# Designing a minibinder against the phosphatase NudJ

The starting design is an 82-residue helical minibinder that rests its second and third helices against the bacterial phosphatase NudJ.

Target sequence: MAKREYPDCPRVGVGAVVVKEGRILLVQRAAEPNRGLWAIPGGSLELGETLKEGAEREVLEETGIVVNARHPVYAFDFFEKDREGKIRFHFVIVDLLADYVRGDLKAADDALDVRWLSPADLETVDLSASTAGILRHIKFHG

Starting design: SEIAEEIRREADEELDRLGPELSPDILFNLRRILRRAGTLSAESVRRQGRSFIRFHRGELSPELFDRVERLLRLKVEFAASR

Modelled complex:
């Protein structure tokens, strides 16, 4: 299993922006970084996967939802140093648009909760900063 | 409490001074956290502040980073003091 904390190289992460009937698909994260915060579904890209394949896999694993990934719409650096100055997390994250295909929500082992949230609902939940940024970018906010 | 109100006023004044120096994206994220700090637990404010720093640190000069981090700490103190 690839090491998420204190890696020996930057890791690639993928995320999926999935909107259906005016609601965005979000998960409440179970693990660091951003444990307890709501974010678009996503995770580490695996060796041999394309960005699209990784995004589709992560959505299915975390939420039970089948999607077709389209194109990247946002990319950013994400990293954190610990108190000793060592790199604890280092990701380059690529977020893709994705279309809902089918499925009903089922929270996976690595998510505390999953929901379809309207813009009004988003005013009541704690978002990761990157998710709040992408919501502003796509004008999906209350 | 009088202490909580002073913390709130200090944070609001600093946000007003900072706002013009921050990009629209940074200011949007910062305001989202600060707007809700009056109703959030200190832990919730702290979590969102850490997420903010992880995402935006590379876009802030060292001076702006110090000021933003101080502002986030004031809001944690406000949430804790309610």
């Amino acid at each position: 299993m690839a090491k998420r904390e204190y890696p020996d190289c930057p890791r690639v992460g993928v995320g999926a922006v999935v909107v259906k009937e005016g609601r965005i698909l979000l998960v409440q994260r179970a693990a660091e970084p951003n444990r307890g915060l709501w974010a678009i579904p996503g995770g580490s890209l695996e060796l041999g996967e394309t960005l699209k394949e990784g995004a589709e896999r992560e959505v299915l694993e975390e939420t039970g939802i089948v999607v077709n990934a389209r194109h990247p719409v946002y990319a950013f650096d994400f990293f954190e140093k610990d108190r000793e100055g060592k790199i604890r997390f280092h990701f380059v994250i690529v977020d893709l648009l994705a279309d809902y295909v089918r499925g009903d929500l089922k929270a996976a082992d690595d998510a505390l909760d999953v929901r379809w949230l309207s813009p009004a609902d988003l005013e009541t939940v704690d978002l990761s900063a990157s998710t709040a940024g992408i919501l502003r970018h796509i004008k999906f906010h209350g | 409490s009088e202490i909580a109100e002073e913390i709130r006023r200090e944070a609001d004044e600093e946000l007003d001074r900072l706002g013009p120096e921050l990009s629209p994206d940074i200011l949007f994220n910062l305001r989202r956290i600060l707007r809700r700090a009056g109703t959030l637990s200190a832990e919730s404010v702290r979590r969102q502040g850490r997420s903010f720093i992880r995402f935006h640190r590379g876009e802030l000069s060292p001076e702006l980073f110090d000021r933003v981090e101080r502002l986030l700490r004031l809001k944690v103190e406000f949430a804790a003091s309610r």

Helix 2 of the binder lies along the target segment from L122 to R136. Binder D25 forms a salt bridge with target R136, while binder R32, R35 and R36 meet the acidic target residues E123 and D126. Helix 3 also hydrogen-bonds to D126, then reaches the target loop around N34 and a strand bearing Y74, F76 and F78.

All structures and binding changes described here come from computational prediction, not from experiments. Each round mutates the binder and compares the result with the reference, the best design up to that point.

## Round 1: D25S and F55V

With D25S and F55V, predicted affinity is lower, so the starting design remains the reference. Both mutations shorten side chains on the binder. In helix 2, serine gives up the salt bridge to target R136 and only grazes it. In helix 3, valine still meets target F76, A129 and S130 but no longer reaches Y74. Either loss could matter, and a new backbone hydrogen bond between binder R54 and target F79 apparently does not compensate.

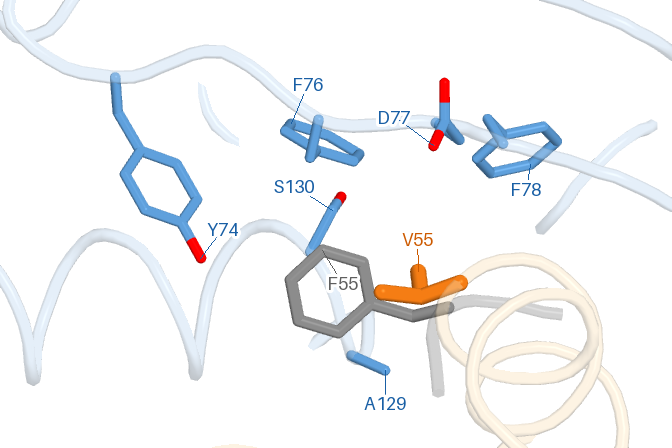
F55V near target Y74, F76, A129 and S130, with the old side chain in gray, the new one in orange and target residues in blue. Only one of the repeated predictions is pictured each time, with dashes for its possible hydrogen bonds; the text goes by what most predictions agree on, which may be fewer bonds.

## Round 2: R32H and L40S

R32H and L40S together are expected to enhance affinity, and this variant becomes the reference. Binder H32 keeps the arginine's contact with target L127 and its hydrogen bond to the V125 backbone, but drops the links to E123 and the L122 backbone. In the binder's loop, L40 hardly reached target D126, whereas S40 hydrogen-bonds to it. Binder R47 also gains a salt bridge with target E32. A hydroxyl suits a carboxylate better than leucine does, though the gain cannot be assigned to either mutation.

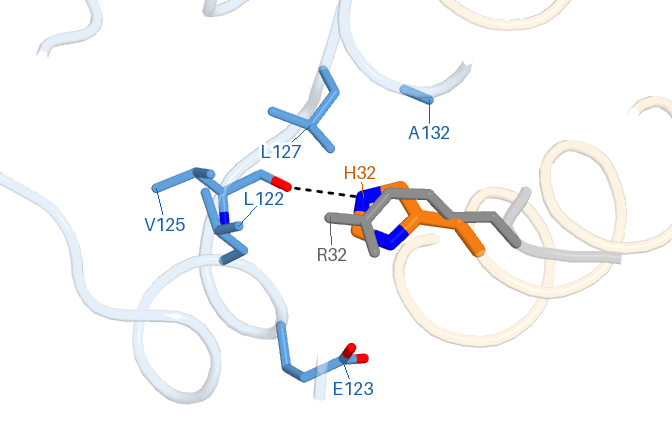
R32H beside target L122, E123, V125 and L127.

## Round 3: F28L and R36K

Predicted binding is much weaker with F28L and R36K, and the pair is discarded. In the reference, binder F28 lies against target A132, R136 and H141. Binder R36 forms a salt bridge with target D126 and hydrogen-bonds to the backbone from E123 to V125. The variant has no reliable placement, so its contacts are unknown. Leucine lacks the broad ring, and lysine keeps the charge without arginine's branched array of hydrogen-bond donors; either could be responsible.

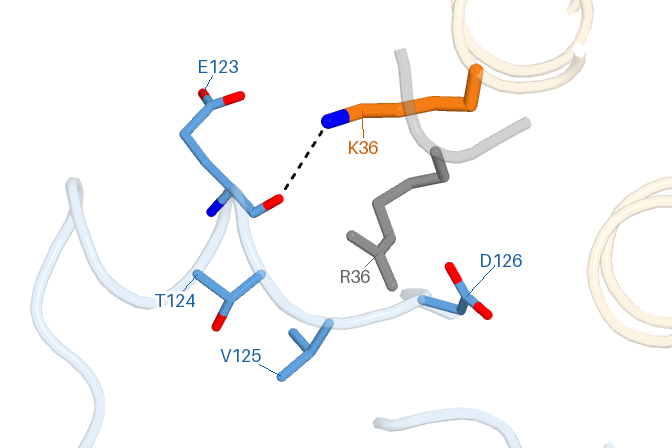
R36K near target E123, T124, V125 and D126.

## Round 4: S44L and S51I

S44L with S51I is expected to reduce affinity sharply, leaving the reference unchanged. Both serines sit in the binder's helix 3, where S44 hydrogen-bonds to target D126 and S51 to target N34 and the A129 backbone. The variant cannot be positioned with confidence. Larger hydrocarbon side chains cannot make these bonds, and they may also crowd the interface.

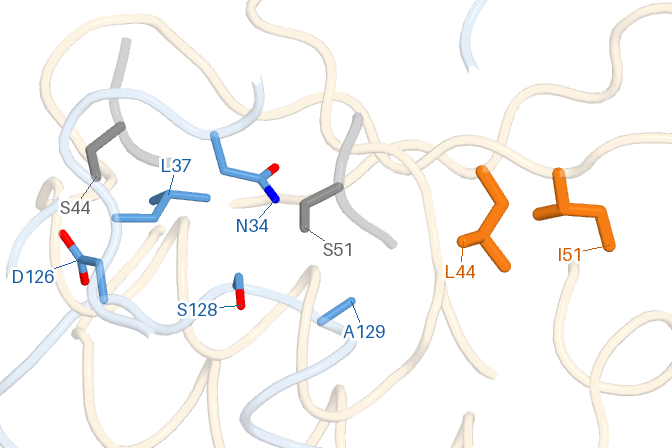
S44L and S51I near target N34, D126 and A129, with the variant laid onto the earlier design's pose.

## Round 5: N29M

N29M alone gives much lower predicted affinity and is set aside. Binder N29, in helix 2, both touches target A129 and hydrogen-bonds to its backbone. Methionine preserves the contact but loses the bond. That loss is a plausible cost in this design, although it is a small visible change for so large a drop.

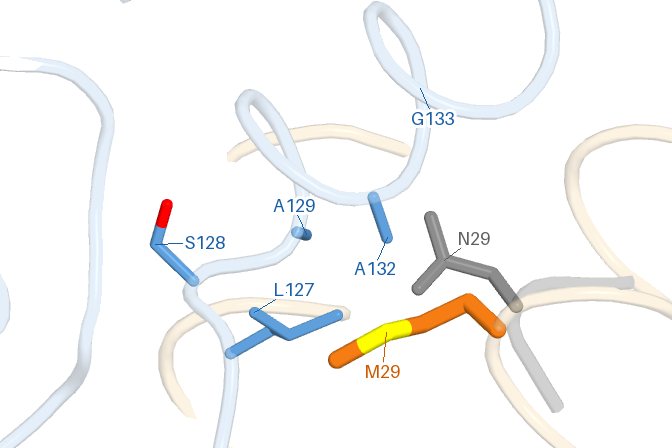
N29M beside target S128, A129 and A132.

## Round 6: R36Y

With R36Y, predicted binding is far weaker, and the reference stays. No dependable pose emerges for the variant. Tyrosine has neither the charge with which binder R36 pairs with target D126 nor the donors to engage the E123–V125 backbone in the same way. This single mutation isolates position 36 and suggests that the arginine is an anchor.

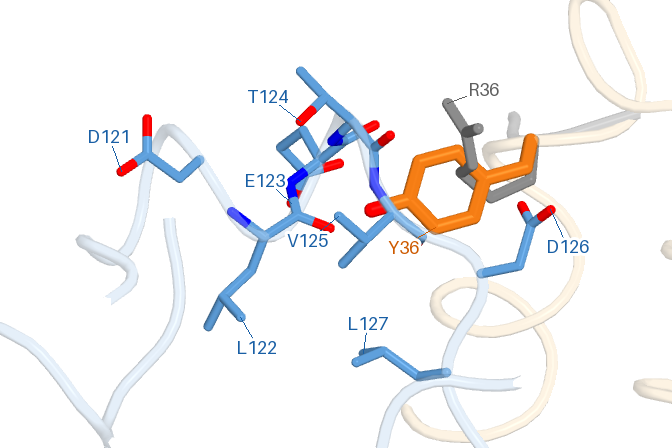
R36Y near target E123 to D126, with the variant laid onto the earlier design's pose.

## Round 7: H32F and R47H

Predicted affinity is much lower for H32F with R47H, so neither is kept. Binder F32 touches target L127 and A132 but cannot make histidine's hydrogen bond to the V125 backbone. Binder H47 stays against target L37 and hydrogen-bonds to the backbone of target R35, relieving a close approach of like charges but losing the salt bridge with target E32. Binder F28, N29 and R36 also lose contacts, which hints that helix 2 sits less snugly.

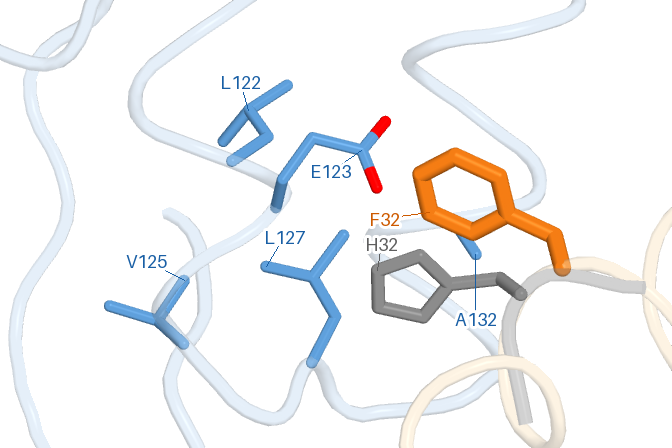
H32F beside target V125, L127 and A132.

## Round 8: S44I and Q48P

The pair S44I and Q48P is expected to reduce affinity greatly and is dropped. In the reference, binder S44 and Q48 both hydrogen-bond to target D126, and Q48 also leans against target L37. The variant's placement is uncertain. Isoleucine removes a hydroxyl, while proline lacks the backbone NH a helix needs and may distort helix 3.

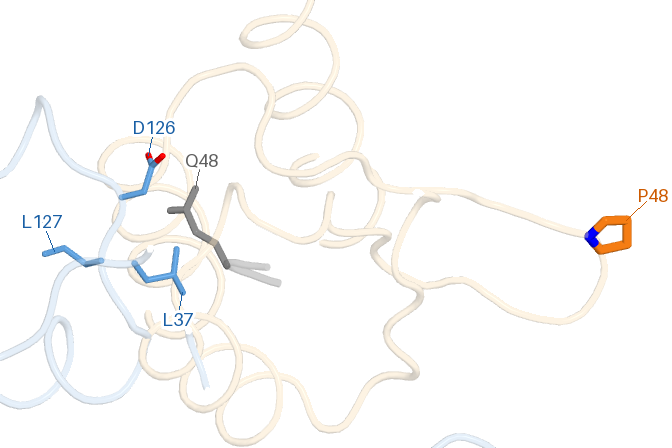
Q48P near target L37, D126 and L127, with the variant laid onto the earlier design's pose.

## Round 9: R36K and F52H

R36K combined with F52H makes predicted binding much weaker, and the reference holds. Again the variant has no trustworthy pose. Binder F52, in helix 3, only brushes target A129, although replacing it could disturb the binder's own fold. R36K is shared with round 3, suggesting that positive charge alone cannot reproduce the arginine's grip on target E123–D126. Neither round tests lysine by itself.

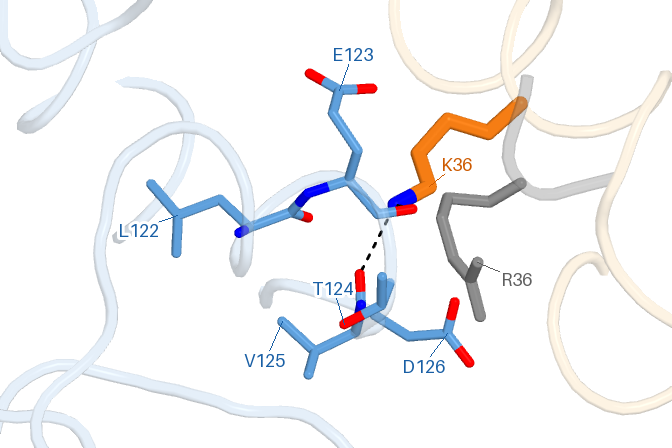
R36K beside target L122 to D126.

## Round 10: Q48M

Q48M gives much higher predicted affinity, and the variant becomes the reference. Binder M48 lies against target L37 and D126, as the glutamine did, but gives up the hydrogen bond to D126. Binder H32 meanwhile gains a hydrogen bond to the target L127 backbone. A flexible, nonpolar side chain probably suits L37 better. The lost bond may be dispensable because binder R36, S40 and S44 already supply D126 with polar partners.

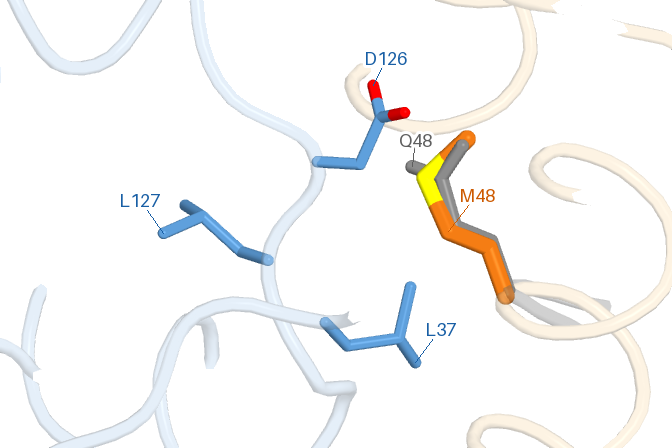
Q48M beside target L37, D126 and L127.

## Round 11: P24E and N29M

Predicted binding is stronger with P24E and N29M, and both enter the reference. Binder position 24, in helix 2, only skims target R136 as either proline or glutamate. Binder M29 again touches target A129 without the asparagine's hydrogen bond. These contacts do not explain the improvement.

N29M on its own was strongly unfavorable in round 5, but it now has both E24 and M48 for company. Glutamate might help the helix or add a loose attraction to R136, or M48 might change what position 29 tolerates. This round cannot separate those possibilities.

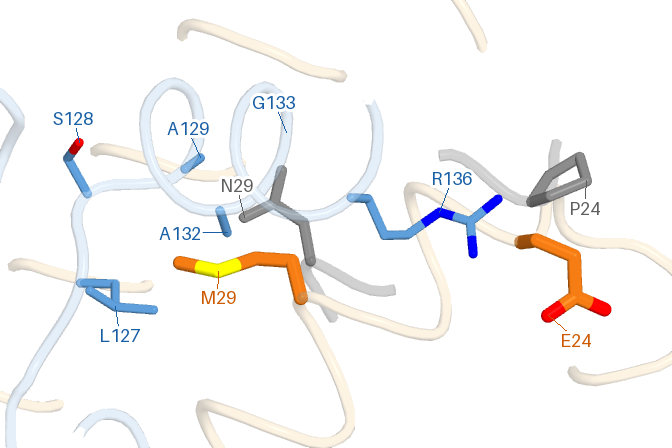
P24E and N29M near target A129, A132 and R136.

## Round 12: D25L

D25L is expected to reduce affinity substantially and is not retained. Leucine still touches target R136, but the salt bridge made by binder D25 is gone, and binder F55 loses contact with target Y74. Serine at position 25 was also part of an unfavorable variant in round 1. Both results suggest that R136 calls for a negative charge here, beyond simple contact.

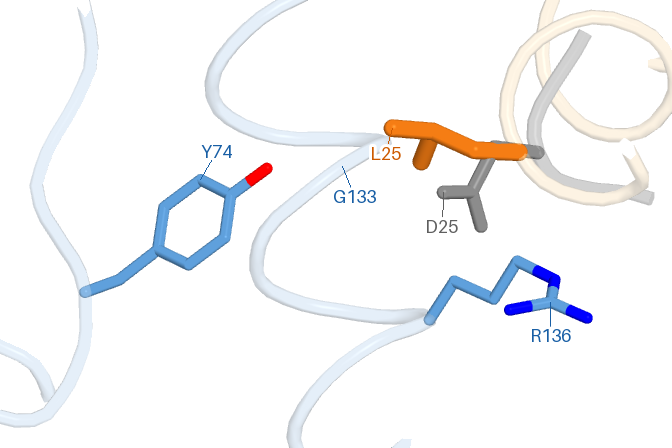
D25L near target Y74, G133 and R136.

## Round 13: F28D and R36I

For F28D with R36I, predicted affinity is far lower, and the reference is unchanged. The variant finds no convincing position on the target. Aspartate could in principle pair with target R136, but it removes the ring that binder F28 spreads across A132, R136 and H141. Isoleucine cannot make the polar bonds of binder R36. Since position 36 changes in both rounds that alter F28, the ring's own importance remains uncertain.

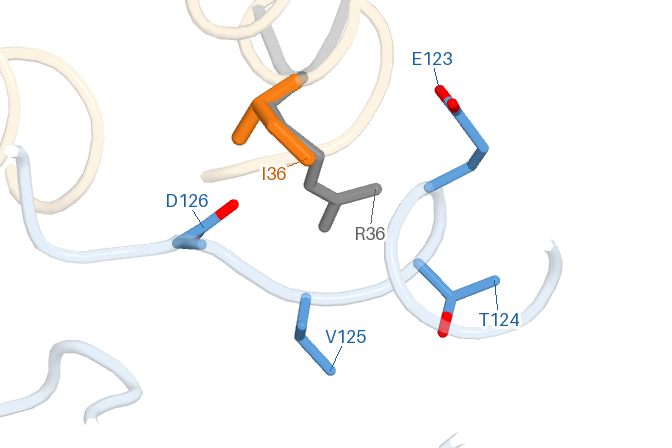
R36I near target E123 to D126, with the variant laid onto the earlier design's pose.

## Round 14: R35F and S40L

R35F and S40L lead to much weaker predicted binding and are left behind. The new side chains can make neither the salt bridge from binder R35 to target E123 nor the hydrogen bond from binder S40 to target D126, and the pose becomes unreliable. The starting design docked with leucine at position 40, so the collapse may reflect the combined loss or the changed surroundings.

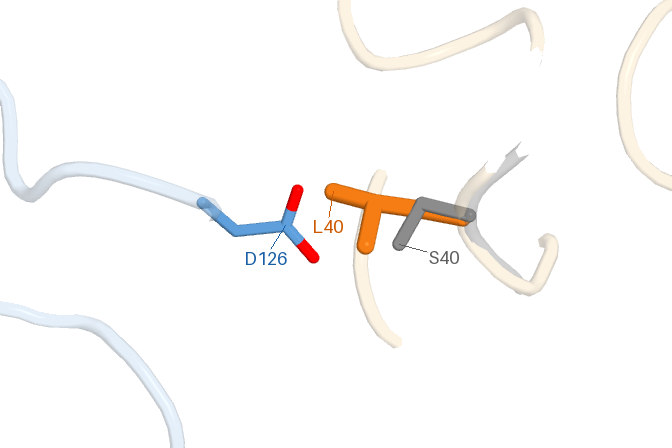
S40L near target D126, with the variant laid onto the earlier design's pose.

## Round 15: S40R and S51T

Predicted affinity is much lower with S40R and S51T, so the reference stands. How this variant would sit is unresolved. Arginine complements target D126 in charge, but it is much longer than binder S40 and would approach binder R36. Threonine keeps a hydroxyl, yet its extra methyl group might not fit where binder S51 meets target N34 and A129. Either mutation could account for the drop.

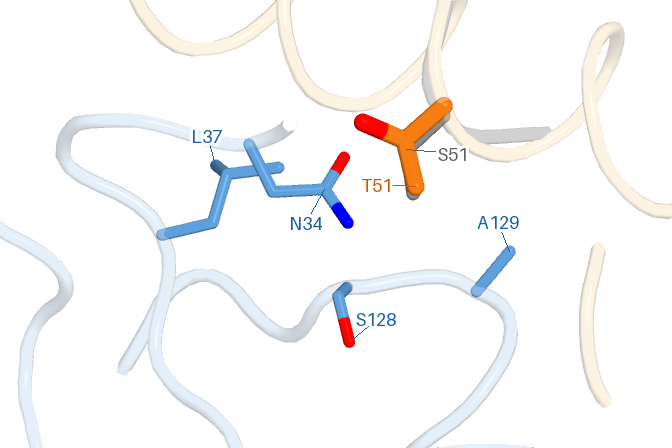
S51T near target N34, S128 and A129, with the variant laid onto the earlier design's pose.

## Round 16: R35Y and F55Y

R35Y with F55Y leaves predicted affinity about the same, and the pair is not adopted. Binder Y35 makes no consistent target contact, but binder R8 takes over the salt bridge with target E123, perhaps cushioning the loss. Binder Y55 keeps the ring against target F76, A129 and S130 and hydrogen-bonds to Y74. Both mutations may be neutral, or their effects may cancel.

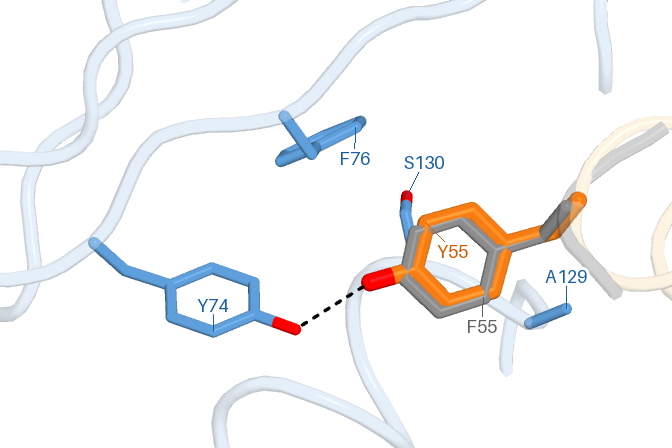
F55Y beside target Y74, F76, A129 and S130.

## Round 17: R47W

Predicted binding is essentially unchanged by R47W, so the reference keeps its arginine. Binder W47 maintains the contact with target L37 and loses the salt bridge to target E32, which binder R54 picks up. Position 47 seems tolerant, possibly because another arginine can serve the same acidic partner.

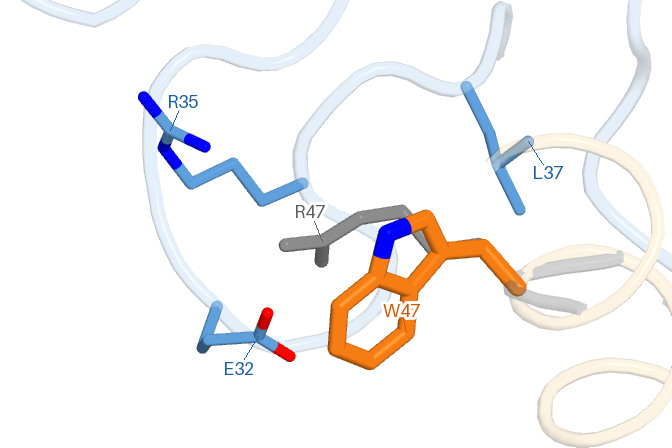
R47W near target E32, R35 and L37.

## The final design

The best design is the reference from round 11, carrying P24E, N29M, R32H, L40S and Q48M. Its predicted affinity is much higher than that of the starting design, and its interface is modelled with confidence.

Final design: SEIAEEIRREADEELDRLGPELSEDILFMLRHILRRAGTSSAESVRRMGRSFIRFHRGELSPELFDRVERLLRLKVEFAASR

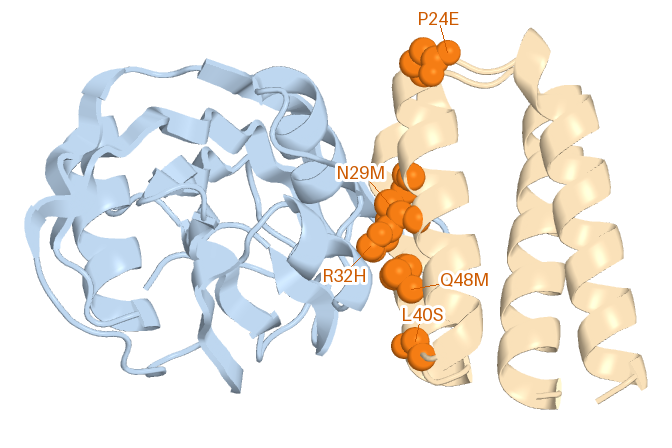
The whole final complex, with the target in pale blue, the binder in pale orange and side chains that differ from the start as orange spheres.

## What this target wants from a binder

The predictions favor polar partners around target D126 and the neighboring backbone: arginine at binder position 36, histidine at 32, and serines at 40 and 44. They also favor aspartate at binder position 25, opposite target R136, and methionine at 48, against target L37. Single mutations support the choices at 25, 36 and 48, while the others rest on paired changes.

The favored designs also keep a small serine at binder position 51, an aromatic ring at 55 against target Y74 and F76, and phenylalanine at 28. Binder R54 contacts target N34, F78 and E80 but is never mutated. Binder positions 35 and 47 appear more flexible when another arginine covers the acidic partner, and methionine at 29 is supported only alongside E24 and M48.

The predictions argue against replacing binder R36, neutralizing D25, enlarging the interface serines or putting proline at position 48.